Mutations in a nanobody designed against a YceI family protein

Target, a YceI family protein from Pseudomonadota: MTHTALTRSTLAAALALGLAGPAQAIEYGTLDTTASKVGFRYTQMGVTLDGQFKQFSAQLRFDPARPEAASTTFEVPLAGIDTGSPEGDDEVKAKTWFDTANHPVARFVSSAVKPLGGNRFEVTGELSIKGKTRPVSFPVTYTPGAPTATFEGALPLRRGDFAIGEGDWASFDIVANNVVVVFHLIAKPLAQ

Starting nanobody, numbered sequentially along the chain: EVQLVESGGGLVQPGGSLRLSCAASGRTFRLYIMGWFRQAPGKGRELVASIIWINGRTYYPDSVEGRFTISRDNAKRMVYLQMNSLRAEDTAVYYCAAEGSTPTRPSALYWGQGTQVTVSS

All structures and outcomes are computed, not measured, with each effect inferred by comparing predicted interfaces.

(1) The S50R variant is predicted to engage the target far less strongly than the starting design, which remains the incumbent, or best design so far. In CDR2, S50 rests against target M45 and hydrogen-bonds to its backbone. With arginine, no reliable binding pose emerges, so the new contacts are unknown. A long, charged side chain probably cannot fit where serine sits so close to the target.

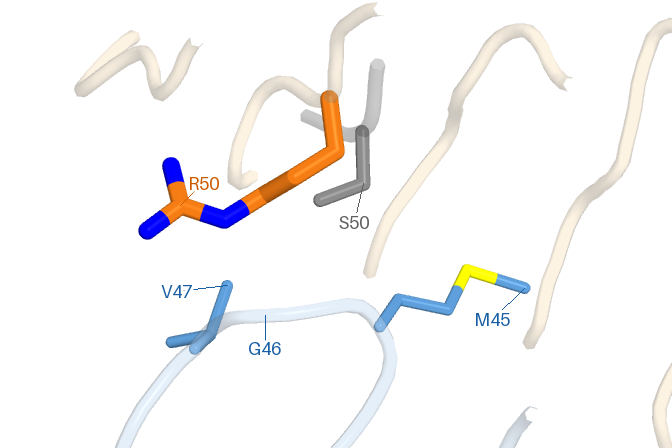
S50R beside target M45, G46 and V47, with the old side chain in gray, the new one in orange and target residues in blue. Here and below, any dashes link polar atoms that lie close in one sampled model; some don't hold up in repeat predictions, and the text doesn't count them.

(2) The interaction made by R30K/I52L/S107L gains predicted strength over the incumbent, and all three mutations are carried forward. In CDR1, K30 grazes target E87, whereas R30 has no steady partner. CDR2 residue 52 trades target V47 for L49, and CDR3 residue 107 stays against target E91 with a larger, nonpolar side chain. Binder I33, E99 and S101 also gain contacts with target V47, Q44 and E87, respectively. This variant alone cannot apportion the credit.

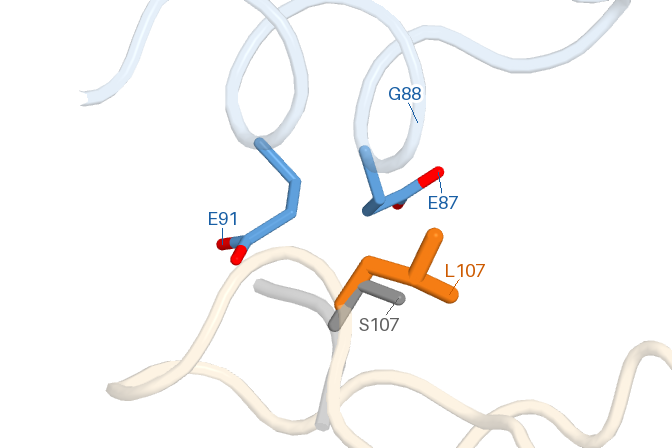
S107L with target E87, G88 and E91.

(3) For Y32V, the predicted effect on binding is favorable, and the variant becomes the incumbent. CDR1 residue 32 exchanges a hydrogen bond to target E87 for simple packing against it, and binder K30 settles against the same glutamate. Removing the bulky ring may let the lysine approach this acidic helix residue.

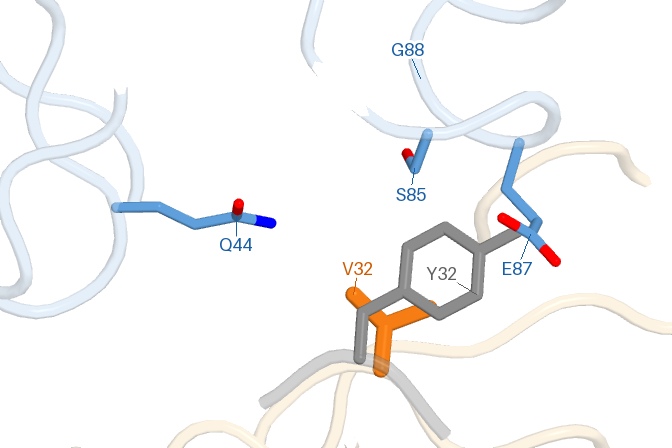
Y32V with target Q44, S85, E87 and G88.

(4) The binder with L107R underperforms the incumbent in the prediction and is set aside. L107 lies against target E91 and W169. Arginine hydrogen-bonds to target Q44 and touches E87, G88 and E91, but leaves W169. Binder V32 also loses target E87, and binder E99 loses its packing with Q44 and M45. Although a positive charge might seem suited to these glutamates, the long side chain appears to disturb its neighbors.

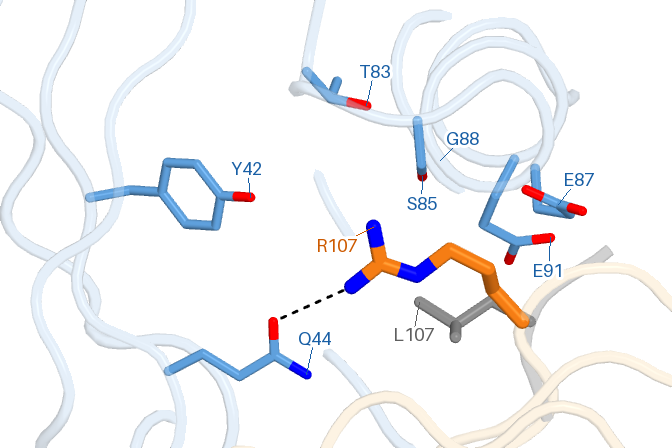
L107R with target Q44, E87, G88 and E91 among the surrounding residues.

(5) If I33V/S101Y/L109F is applied, binding is expected to fall sharply, so the incumbent stays. I33 in CDR1 contacts target Q44, M45 and V47, while in CDR3, S101 meets E87 and L109 meets I174. The variant cannot be placed on the target with confidence. Shortening residue 33 may leave a gap, and either new ring may crowd the interface, but these effects cannot be separated.

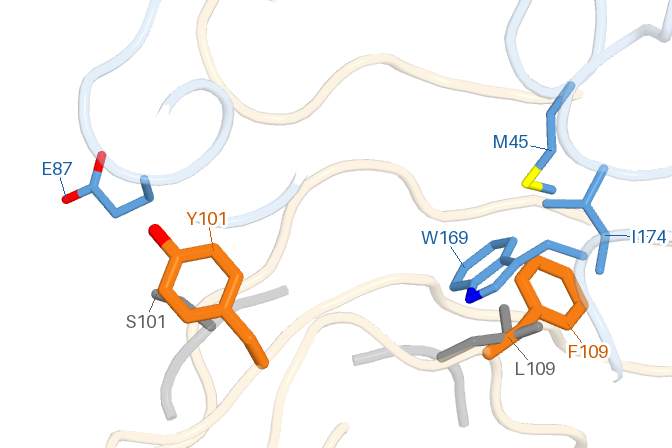
L109F and S101Y with target M45, E87, W169 and I174.

(6) The E99Q variant is predicted to engage the target less strongly than the incumbent and is not kept. E99 in CDR3 hydrogen-bonds to target Q44 and lies against Q44, M45 and W169. Glutamine retains the bond and the M45 and W169 contacts and reaches I174, but loses packing with Q44, while binder L107 parts from W169. Removing the charge is evidently no help in itself, and these small shifts only partly explain the decline.

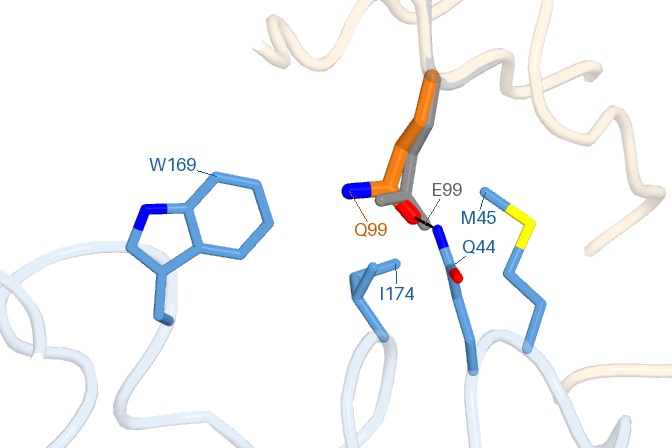
E99Q with target Q44, M45, W169 and I174.

(7) The interaction made by Y59D loses much of its predicted strength, and the incumbent stands. Y59 in CDR2 covers target G46, a loop residue whose lack of a side chain lets a flat ring approach the backbone. Aspartate touches both G46 and V47, so the list of partners does not explain the loss. Plausibly, a small charged group replaces the ring's broad surface poorly and is costly to shield from water.

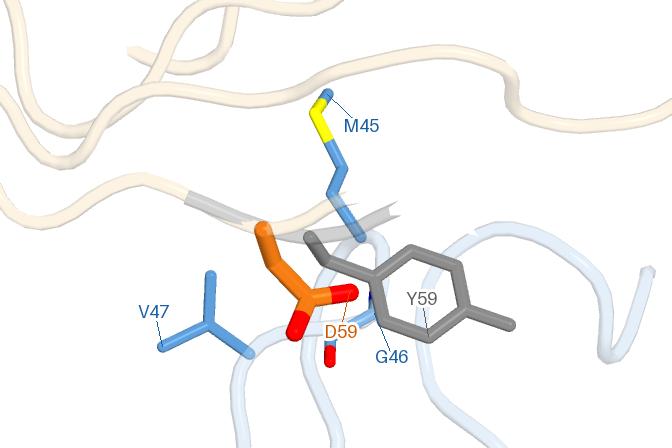
Y59D with target M45, G46 and V47.

(8) For L107W, the predicted effect on binding is unfavorable, and leucine is retained. Tryptophan preserves the contacts with target E91 and W169 and adds G88, while binder V32 loses target E87. Reaching W169 is therefore not sufficient, and the large, rigid ring may fit less comfortably against the helix bearing G88 and E91.

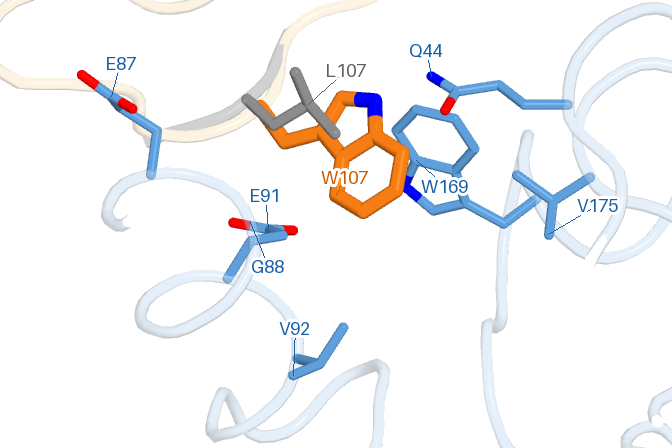
L107W with target G88, E91 and W169 among the surrounding residues.

(9) The binder with L107S, a return to the starting residue, is predicted to underperform the incumbent and is dropped. Serine touches target E91 but not W169. Binder V32 again loses target E87, and binder E99 loses packing with Q44 and M45. This reversion isolates a benefit of the leucine introduced in variant 2. Together with the arginine and tryptophan results, it suggests that the site suits a medium-sized aliphatic side chain.

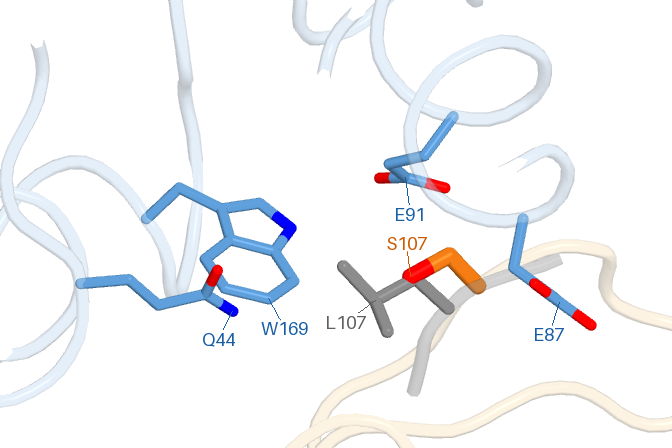
L107S with target Q44, E87, E91 and W169.

(10) If E99I is applied, binding is expected to rise, and this variant becomes the incumbent. Isoleucine gives up the hydrogen bond to target Q44 but remains against Q44, M45 and W169. Binder V32 loses its contact with target E87, which is thus dispensable here. Methionine and tryptophan offer largely nonpolar surroundings, which probably suit a hydrocarbon better than either glutamate or glutamine.

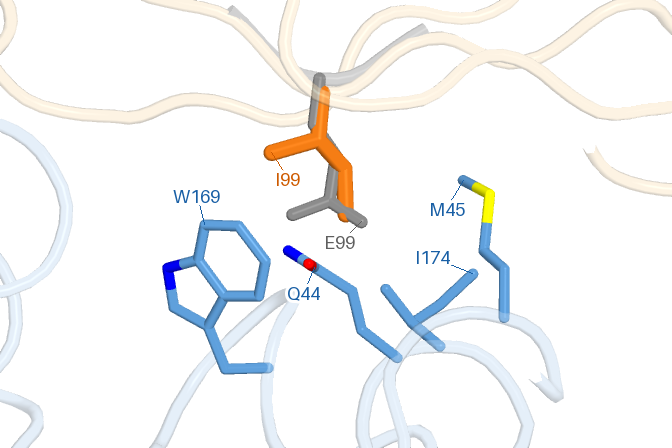
E99I with target Q44, M45, W169 and I174.

(11) The Y59N variant is predicted to engage the target less strongly than the incumbent, so tyrosine stays. Asparagine still touches target G46, with less surface to offer. Both small polar replacements thus fall short, consistent with a role for the ring. The steeper decline with aspartate may reflect its charge, although the two are tested in different backgrounds.

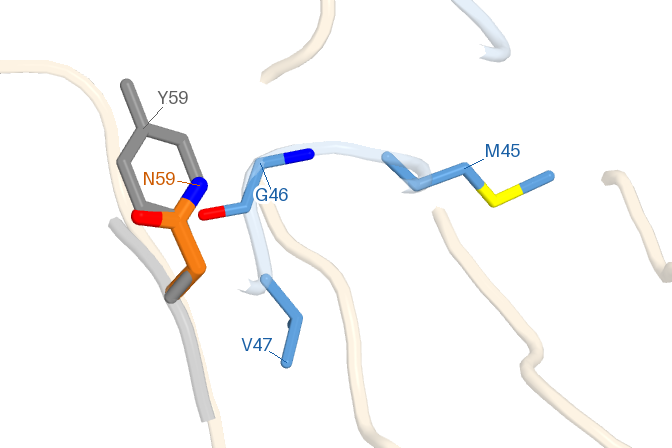
Y59N with target M45, G46 and V47.

(12) The interaction made by G35E loses predicted strength against the incumbent, and the mutation is discarded. G35 in CDR1 only brushes target M45. Glutamate forms a salt bridge with target R41, but the nanobody adopts a different pose. The original arrangement may lack room for this side chain, and the new ion pair apparently does not compensate.

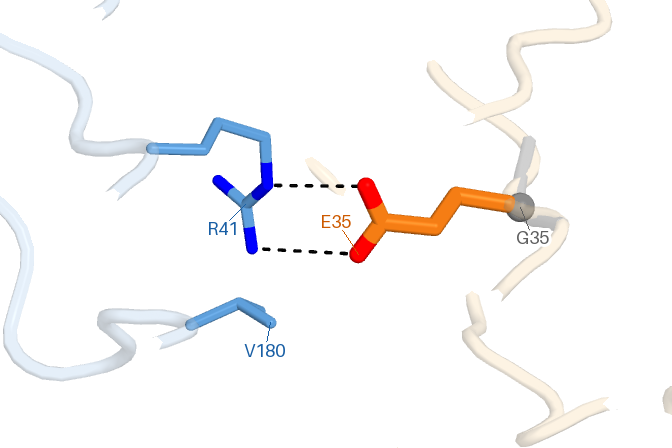
G35E with target R41 and V180, with the old binder superimposed on the new pose.

(13) For V32D/R57E/S101D, the predicted effect on binding is strongly unfavorable, and none of the mutations is kept. D32 hydrogen-bonds to target Q44, which valine only skims. In CDR2, E57 lies against target V47 and lacks the hydrogen bond from R57 to the T48 backbone. D101 puts a negative charge beside target E87, and binder K30 loses that residue, although binder L107 and L109 gain G88 and W169, respectively. Charge repulsion and the lost backbone bond are plausible causes, but neither is isolated.

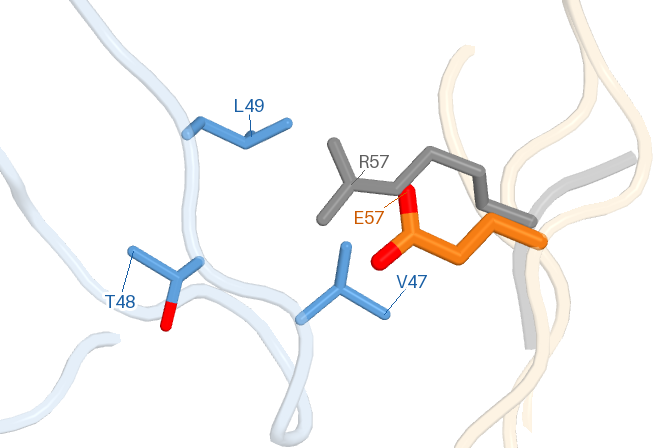
R57E with target V47, T48 and L49.

(14) The binder with I99S is predicted to fall far short of the incumbent and is set aside. Serine makes only glancing contact with target Q44 and W169 and loses M45. Binder R45 gains a hydrogen bond to target S171, and binder L109 reaches W169, but these do not appear to offset the space left by so small and polar a residue.

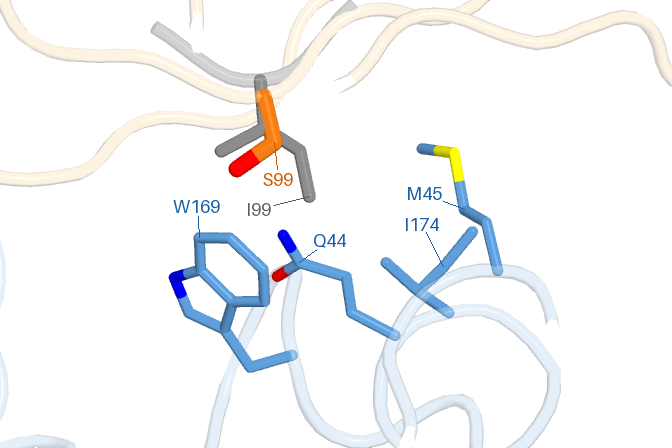
I99S with target Q44, M45, W169 and I174.

(15) If I99F is applied, binding is expected to drop sharply, so isoleucine stays. Phenylalanine contacts target Q44 and W169 but loses M45. Binder K30 also parts from target E87, and binder F37 from D173. Nonpolar character alone is not enough, and the ring probably pushes the surfaces out of register.

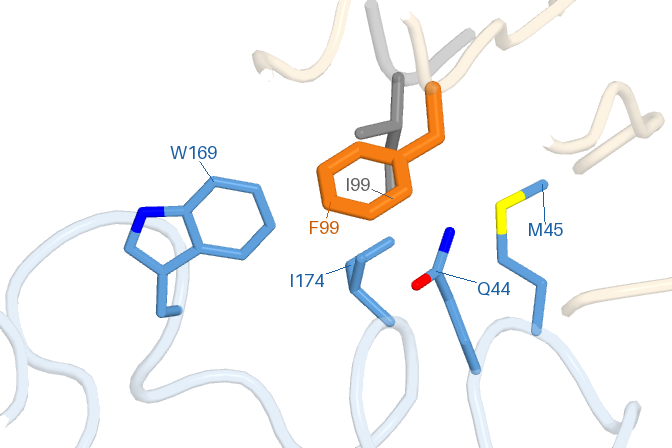
I99F with target Q44, M45, W169 and I174.

The best design overall is variant 10, which carries R30K/Y32V/I52L/E99I/S107L. It has a confidently modelled interface and is predicted to bind far more strongly than the starting design.

Final sequence: EVQLVESGGGLVQPGGSLRLSCAASGRTFKLVIMGWFRQAPGKGRELVASILWINGRTYYPDSVEGRFTISRDNAKRMVYLQMNSLRAEDTAVYYCAAIGSTPTRPLALYWGQGTQVTVSS

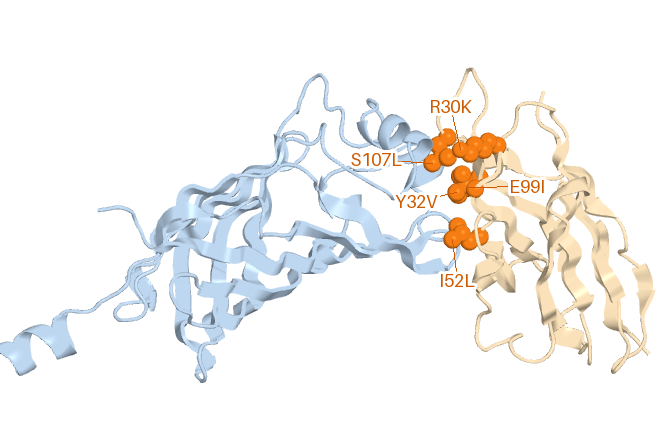
The final complex, with the target in pale blue, the binder in pale orange and side chains that differ from the start as orange spheres.

The predictions favor a closely fitted, largely nonpolar surface around target M45, I174 and W169. Binder I33, I99 and framework residues F37 and L47 surround M45, while F37, L109 and W111 meet I174. Among the residues tried, medium-sized aliphatic side chains do best at two positions: isoleucine at 99, against target Q44, M45 and W169, and leucine at 107, against E91. Along the target's M45 to T48 stretch, the models prefer a small serine at binder position 50, bonded to the M45 backbone, and tyrosine at 59, over G46. Glycine is preferred to glutamate at 35.

Positive binder residues supply polar links. K30 and R45 form salt bridges with target E87 and D173, respectively, and R57 bonds to the T48 backbone, though none is tested alone. Valine is favored over tyrosine at binder position 32 despite having no firm final contact. The predictions argue against long or aromatic replacements at 107, small, polar or aromatic ones at 99, arginine at 50 and small polar residues at 59. Added negative charge near target E87 is also suspect, and a new hydrogen bond or salt bridge is no assurance of stronger predicted binding.